The site on this DUF2948 family protein from Alphaproteobacteria posed a mixed chemical problem: exposed aliphatic and aromatic side chains lay among acidic ones. A binder had to cover nonpolar surface while accommodating carboxylates, which are costly to take out of water.

Target sequence: MTKGLKLKAQDKDDLTIISAYLQDAITIVADFNFNPNTRIFATMLNRYLWEEHKNSTNKDGKRSCQRIRTGFHFENIIRVSSYNFSHKDKQRVLELLVIDTKVLVNGNVAIDFIFAGDEVIRLEAELIEASMQDIGKPYPAACHPKHKVLDNLTE

Starting minibinder, 92 residues: NLFEDLFRDLERMDFDVDSRESRRRALEEFREIYRKYFFELIREGYRRYGQSIRFYRELRRLYRYFLAFFRAIREGRDLRETLRRIREEYDQ

Predicted starting complex, target first:
Amino acid sequence: MTKGLKLKAQDKDDLTIISAYLQDAITIVADFNFNPNTRIFATMLNRYLWEEHKNSTNKDGKRSCQRIRTGFHFENIIRVSSYNFSHKDKQRVLELLVIDTKVLVNGNVAIDFIFAGDEVIRLEAELIEASMQDIGKPYPAACHPKHKVLDNLTE
Amino acid sequence: NLFEDLFRDLERMDFDVDSRESRRRALEEFREIYRKYFFELIREGYRRYGQSIRFYRELRRLYRYFLAFFRAIREGRDLRETLRRIREEYDQ
Repeated sequence: MTKGLKLKAQDKDDLTIISAYLQDAITIVADFNFNPNTRIFATMLNRYLWEEHKNSTNKDGKRSCQRIRTGFHFENIIRVSSYNFSHKDKQRVLELLVIDTKVLVNGNVAIDFIFAGDEVIRLEAELIEASMQDIGKPYPAACHPKHKVLDNLTE
Repeated sequence: NLFEDLFRDLERMDFDVDSRESRRRALEEFREIYRKYFFELIREGYRRYGQSIRFYRELRRLYRYFLAFFRAIREGRDLRETLRRIREEYDQ
């Protein structure tokens, strides 16, 4: 019934809305792409579909959540930097916690993707221009990705 | 109410602000506490207001609270001061 989410951001306040919808999104290092010729930074994430939450439990008694594939890209990106992980670790699972912004001294914007394992991807942009769009149909998935950190939280 | 429950759970957190390992464990605990309440809070607003200017204003406000607590724990700042400031803002 409901079509997937489609949002655009042209400033920090717009991006805050996208950031909230992308809370707990899961992706892998291999799904990030930056093309310096077009200045487009793009990624595919598995977004937690909190707005259509169903109280369900899988057959193992663990909670089940709905997720949907989401395309997300930024334009006008000058530089991409990574911290606390190797971009060569292509199968590394990343769980998005926040997207945070800061105005730099030169007037550009730093856009930080901060992940659960303390990984950071920083985009430097001349201005905020981003688009996100859900793709395909929702699917059931684990509510929390299996990380050693997440597995140890209950201890 | 959900905000009071959230604040109560956050007030019970105890971690060593000078220990990177302790802060990492605290962030995972914070994440579980926040998931327990945050998504229910925004679902309630979404149910009541839909995709409206009022809902997005509330979503931004709630996300800023999350971000403030997240930064306090990650950076080893005084979580108790952050809690007091946010609670005062919420109560007003």

The binder met the target with its second and third helices. Each variant carried swaps in the baseline, the best binder up to that point. All structures and binding changes were computational predictions, unconfirmed by measurement.

## Variant 1

With Leu59Glu/Phe70Leu, computed binding went down. Binder Leu59 had rested on target Ile17 and Ala20, which glutamate hardly reached, and leucine at 70 kept target Leu97 and Val98 but lost Ile114. The binder also shifted. Both swaps thinned the nonpolar contact, so either could have been responsible.

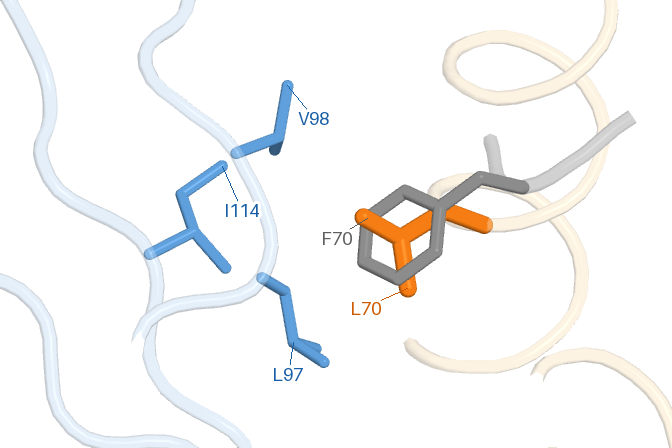
Phe70Leu, with the old side chain gray, the new one orange, and target Leu97, Val98 and Ile114 blue. Dashes in these pictures mark polar contacts in a single prediction; only those that persist from model to model count as bonds in the text.

## Variant 2

Glu28Gln/Phe55Leu/Arg71Gly made predicted affinity fall sharply, and no reliable complex emerged. Binder Glu28 had only grazed the target, whereas Phe55 had touched target Trp50 and Arg71 had formed a salt bridge with target Asp100. The latter two swaps seemed likelier causes, especially as glycine can also destabilize a helix.

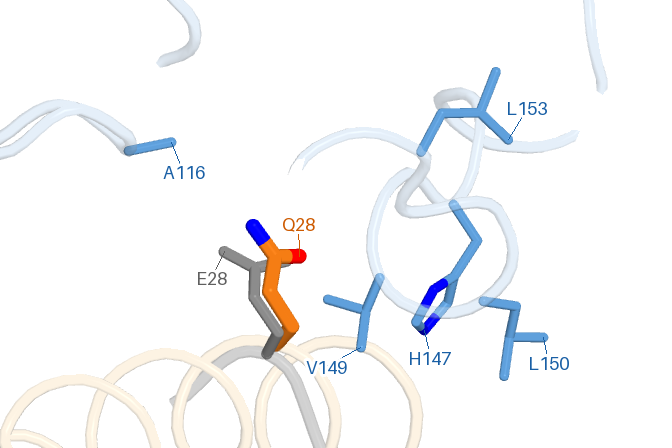
Glu28Gln, shown with target His147, Val149 and Leu150.

## Variant 3

Arg43Leu/Tyr63Arg/Phe66Lys was expected to be a much weaker binder, and its placement was uncertain. Binder Arg43 had hydrogen-bonded to target Tyr48, His53 and the Trp50 backbone. Binder Tyr63 had lain against target Thr16, Ser19, Ala20, Gln23 and Val98 while bonding to the Ile99 backbone. Losing that fit plausibly mattered, though no swap was isolated.

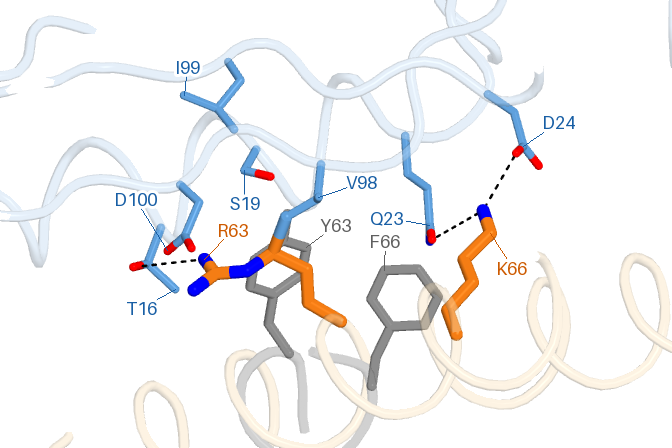
Tyr63Arg/Phe66Lys near target Thr16, Ser19, Gln23 and Val98.

## Variant 4

Computed binding dropped steeply for Tyr46Met/Leu67Lys, leaving no dependable pose. Binder Tyr46 had leaned on target Trp50 and Glu51, and binder Leu67 on target Val98 and Asp100. Removing the ring or bringing a charge beside the valine could each have hurt.

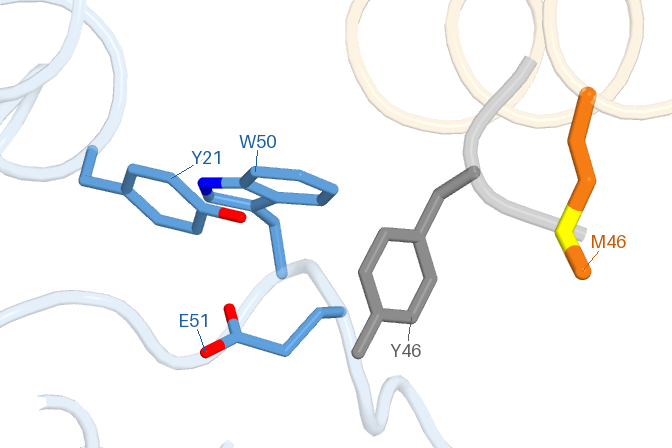
Tyr46Met, laid onto the baseline pose, with target Tyr21, Trp50 and Glu51.

## Variant 5

Arg31Lys/Phe39Ile/Leu67Lys sent predicted affinity far down, and the complex could not be modelled with confidence. Binder Arg31 had paired with target Glu95, while Phe39 had contacted target Gln23, Asp24, Tyr48 and Trp50. Leu67Lys, shared with the previous variant, was a suspect but had not been tested alone.

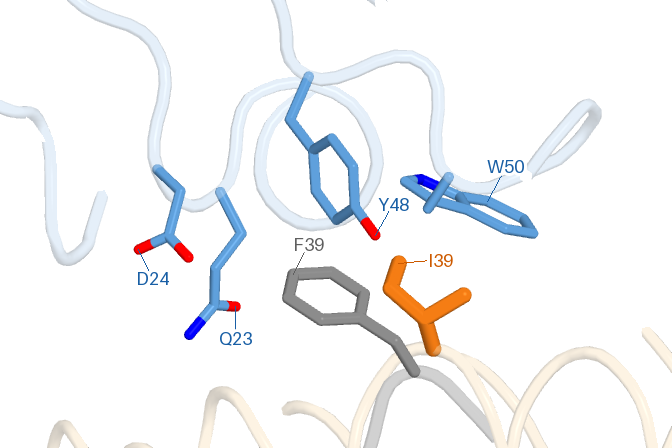
Phe39Ile, laid onto the baseline pose, with target Gln23, Asp24, Tyr48 and Trp50.

## Variant 6

Ile42Phe raised predicted affinity greatly and became the baseline. Isoleucine had reached only target Trp50, while phenylalanine also met Tyr21 and Glu51. The larger, flat side chain probably filled the space by the two target aromatics better. The gain came even though binder Arg35 lost its salt bridge to target Glu95 and binder Phe39 left target Gln23 and Asp24.

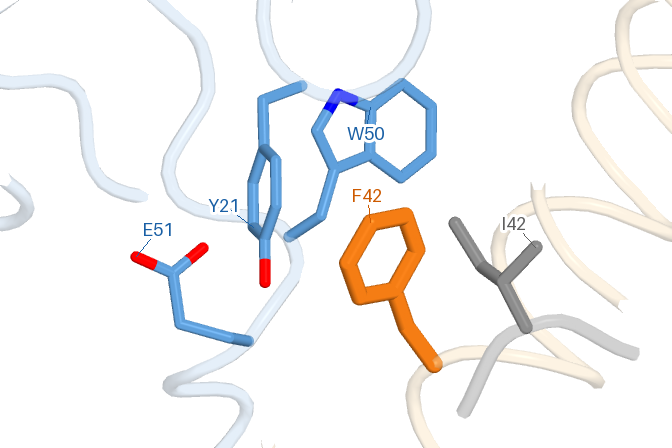
Ile42Phe with target Tyr21, Trp50 and Glu51, the old binder laid onto the new pose.

## Variant 7

With Phe39Gly/Phe66Ile, computed binding went up, and both swaps were kept. Binder Phe39 had contacted target Tyr48 and Trp50, and Phe66 target Gln23 and Val98. Their replacements touched little, so direct contacts did not explain the gain. Removing bulk may have let neighbours settle: binder Tyr34 gained a hydrogen bond to target Gln23, Arg35 regained target Glu95, and Tyr63 met target Val98.

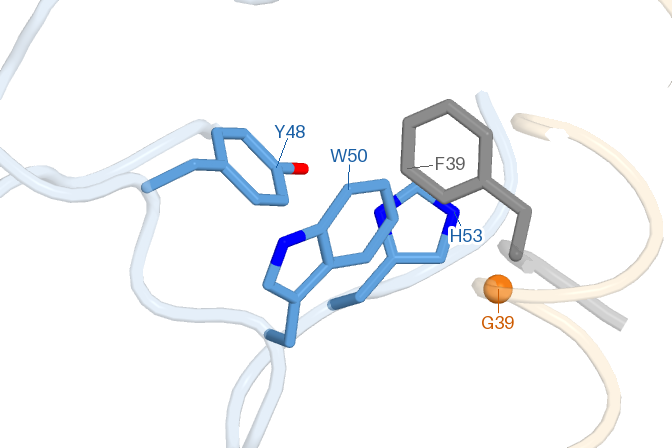
Phe39Gly beside target Tyr48, Trp50 and His53.

## Variant 8

Leu67Lys alone made predicted affinity fall steeply. Like leucine, lysine lay against target Val98 and Asp100, and it even added a salt bridge to the aspartate. Elsewhere, binder Leu59 lost target Ile17. The new ion pair apparently did not repay the cost of partly burying a charge beside valine.

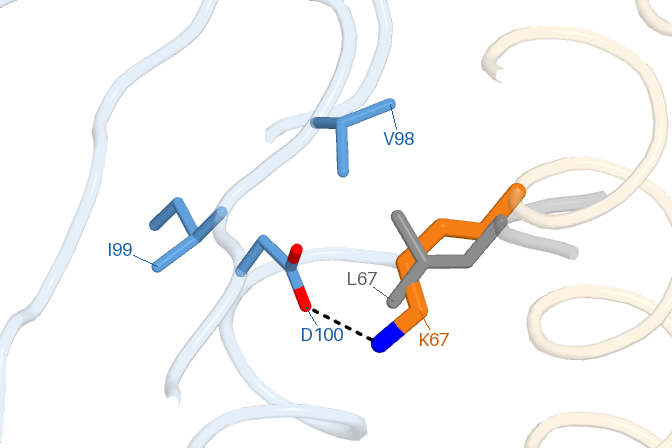
Leu67Lys against target Val98, Ile99 and Asp100.

## Variant 9

Arg24Ile/Tyr34Gln/Arg43Glu was expected to be a stronger binder and was carried forward. Glutamine at 34 preserved tyrosine's hydrogen bond to target Gln23 and added one to the target Leu97 backbone. Binder positions 24 and 43 only brushed the target before and after. An amide able to both donate and accept hydrogen bonds offered a plausible explanation, but the three swaps were not separated.

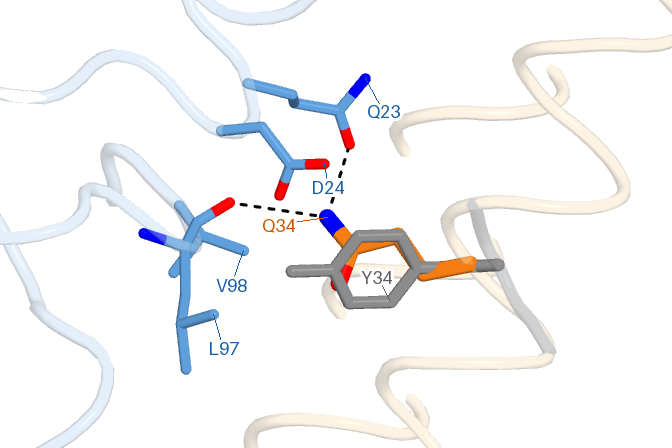
Tyr34Gln among target Gln23, Asp24, Leu97 and Val98.

## Variant 10

For Gln51Met/Tyr56Trp/Arg71Val, computed binding went far down. Methionine picked up target Leu5, and tryptophan kept target Ile17 while trading Tyr21 for Leu7. Valine could not replace arginine's salt bridge to target Asp100, and binder Arg31 lost its bridge to target Asp24. The lost charge pairs may have outweighed the new nonpolar contacts.

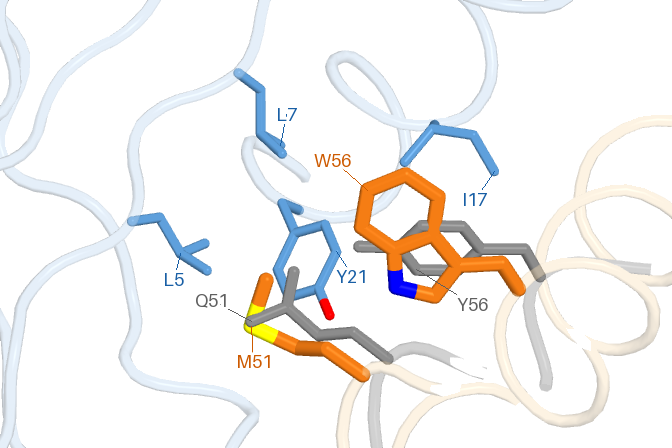
Gln51Met/Tyr56Trp with target Leu5, Leu7, Ile17 and Tyr21.

## Variant 11

Gln51Leu/Leu67Lys/Phe70Leu brought a large fall in predicted affinity, with no trustworthy pose. Binder Gln51 had been peripheral, but Leu67 and Phe70 had together covered target Leu97, Val98 and Ile114. Given its effect alone, the lysine may have been enough to cause the loss.

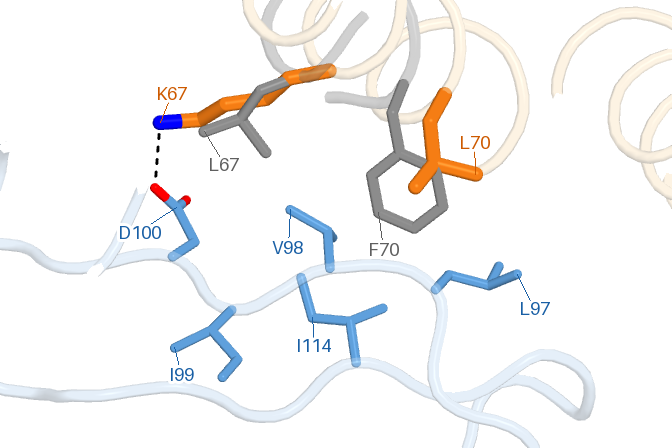
Leu67Lys/Phe70Leu with target Leu97, Val98, Asp100 and Ile114.

## Variant 12

Arg31Asn/Phe42Leu was expected to bind far more weakly and could not be placed reliably. Binder Arg31 had bridged target Asp24 and Glu95, which a short, neutral asparagine could not do electrostatically. Leucine removed the ring that had met target Tyr21 and Trp50. Either loss could have dominated.

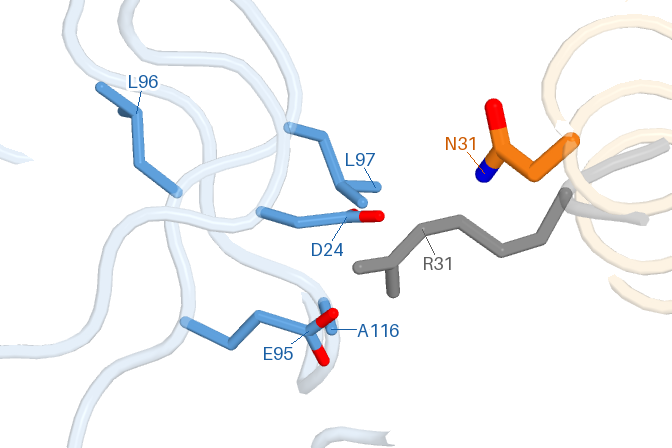
Arg31Asn near target Asp24, Glu95 and Leu97.

## Variant 13

Predicted affinity fell heavily with Phe38Leu/Tyr46Gln. Leucine retained target Gln23 and Trp50 and added Ala20, while glutamine retained target Glu51, so the local contacts explained little. Farther away, binder Arg60 lost target Thr16 and binder Tyr63 lost its bond to the target Ile99 backbone, suggesting that one or both rings had helped seat the binder.

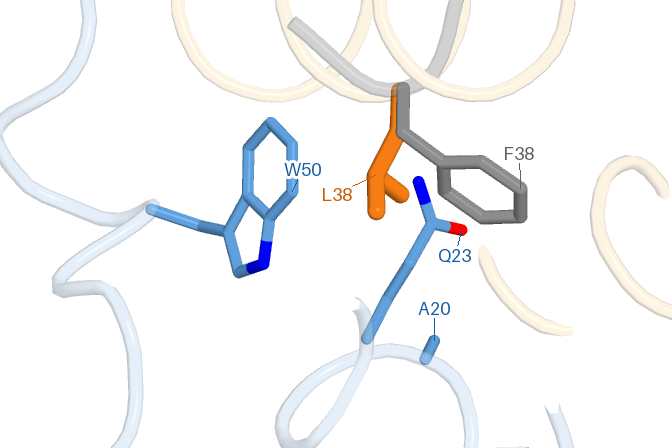
Phe38Leu beside target Ala20, Gln23 and Trp50.

## Variant 14

Arg71His drove computed binding far down. The salt bridge to target Asp100 became a hydrogen bond, and binder Gln34 and Tyr63 lost their bonds to the target backbone. Although arginine had sat near the like-charged target Lys12, its reach and charge seemed to suit this spot better than a shorter, mostly neutral histidine.

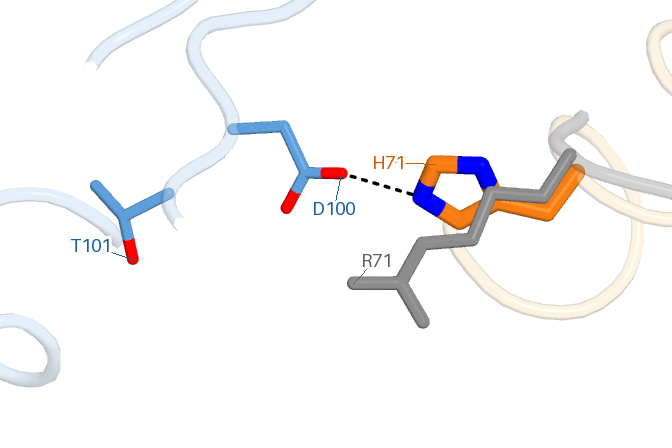
Arg71His with target Asp100 and Thr101.

## Variant 15

Tyr46Gln/Tyr63Met was expected to be a far weaker binder. Glutamine scarcely reached target Glu51, which tyrosine had lain against. Methionine still covered target Thr16, Ser19 and Ala20, but lost Gln23 and had no hydroxyl for the Ile99 backbone. Binder Gln34 also lost its backbone bond. Since Tyr46Gln had appeared in another large loss, methionine could not take all the blame.

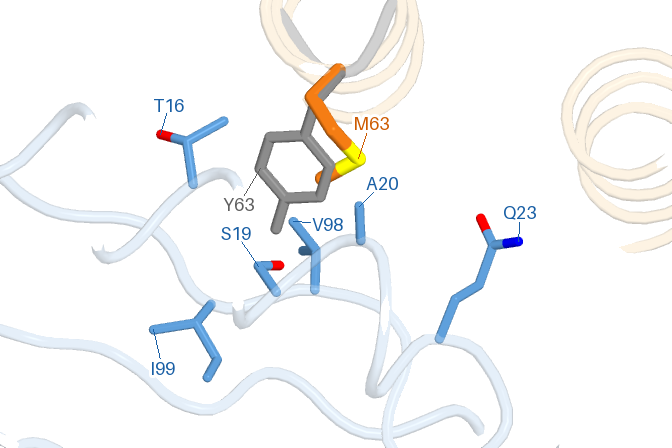
Tyr63Met among target Thr16, Ser19, Ala20, Gln23 and Ile99.

## Variant 16

With Leu67Asn, predicted affinity dropped sharply. Asparagine hydrogen-bonded to target Asp100 but gave up leucine's contact with target Val98, and binder Gln34 no longer bonded to the target Leu97 backbone. As with lysine, a polar link to the aspartate appeared a poor exchange for nonpolar cover.

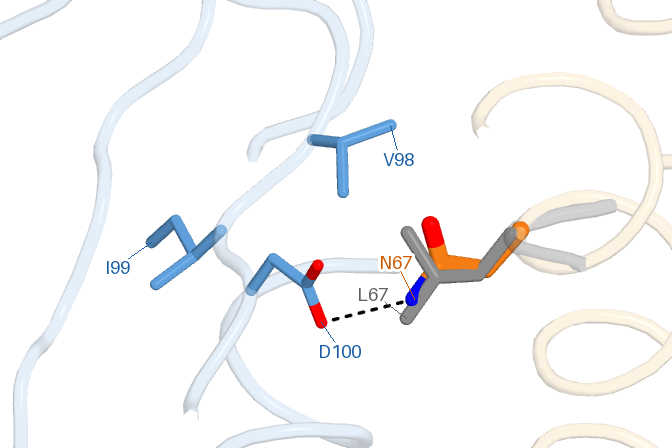
Leu67Asn next to target Val98, Ile99 and Asp100.

## Variant 17

Gly39Arg/Phe42Ile/Tyr63Phe lowered computed binding greatly. Arginine gained a hydrogen bond to target Tyr48, but returning to isoleucine at 42 lost target Tyr21. Phenylalanine at 63, lacking the hydroxyl, lost target Thr16, Ser19 and the Ile99 backbone bond. Both losses agreed with earlier variants, though their shares were unresolved.

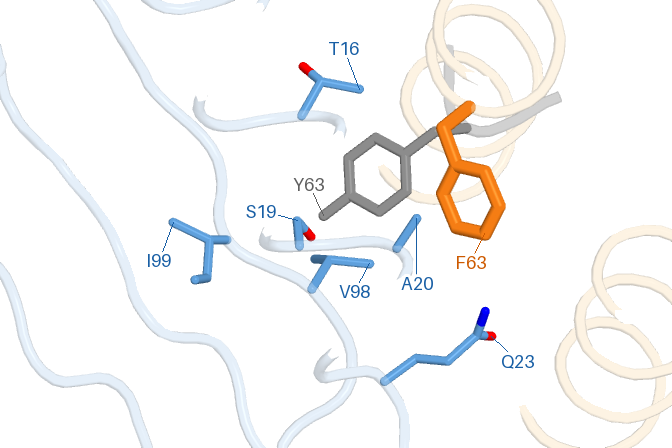
Tyr63Phe with target Thr16, Ser19, Ala20, Gln23 and Ile99.

## Variant 18

For Gly39Ser/Leu67Phe, predicted affinity fell a long way. Serine pressed against target His53, which glycine had only grazed, and phenylalanine kept leucine's target partners, Val98 and Asp100. However, binder Gln34 lost its backbone bond and binder Tyr63 left target Gln23. Extra bulk at either position may have disturbed the neighbouring fit.

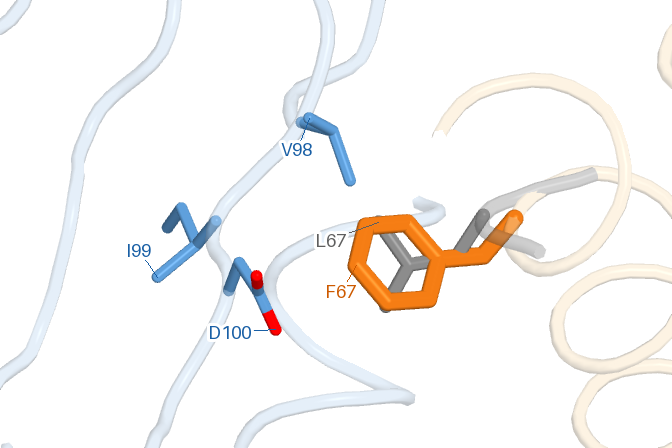
Leu67Phe against target Val98, Ile99 and Asp100.

## Final design and lessons

Variant 9 was the best overall, combining Ile42Phe, Phe39Gly/Phe66Ile and Arg24Ile/Tyr34Gln/Arg43Glu. Its interface was modelled with confidence, and it was expected to be a much stronger binder than the start.

Final sequence: NLFEDLFRDLERMDFDVDSRESRIRALEEFREIQRKYFGELFEEGYRRYGQSIRFYRELRRLYRYILAFFRAIREGRDLRETLRRIREEYDQ

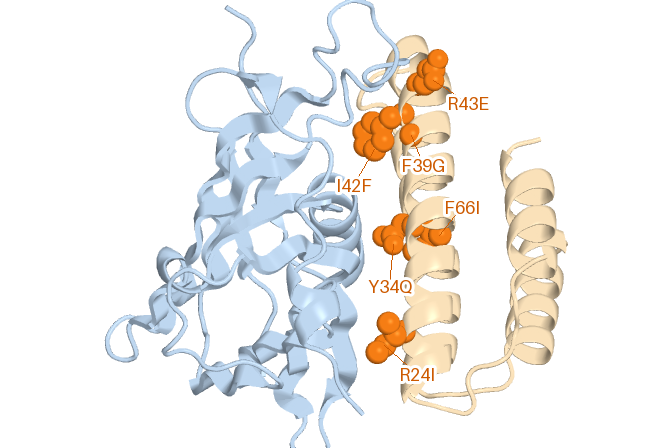
The final complex, with the target pale blue, the binder pale orange, and side chains that differ from the start as orange spheres.

On binder helix 2, the predictions favored an aromatic ring at 42 against target Tyr21 and Trp50, the only gain traced to a single swap. The best design also had arginines at 31 and 35 for target Asp24 and Glu95, glutamine at 34 for target Gln23 and the Leu97 backbone, rings at 38 and 46, and glycine at 39. Support for those came from contacts or combined swaps.

On binder helix 3, they most clearly favored leucine at 67 over target Val98 and arginine at 71 for target Asp100. Combined swaps also pointed to tyrosine at 63 for the target Ile99 backbone, leucine at 59 for target Ile17 and Ala20, and phenylalanine at 70 to reach target Ile114.

The predictions argued against polar or charged side chains at binder position 67, shortening the arginine at 71, and removing the rings that the final interface rested on. New contacts alone were a poor guide: an added salt bridge or hydrogen bond repeatedly came with lower computed binding when nonpolar packing or bonds to the target backbone were lost.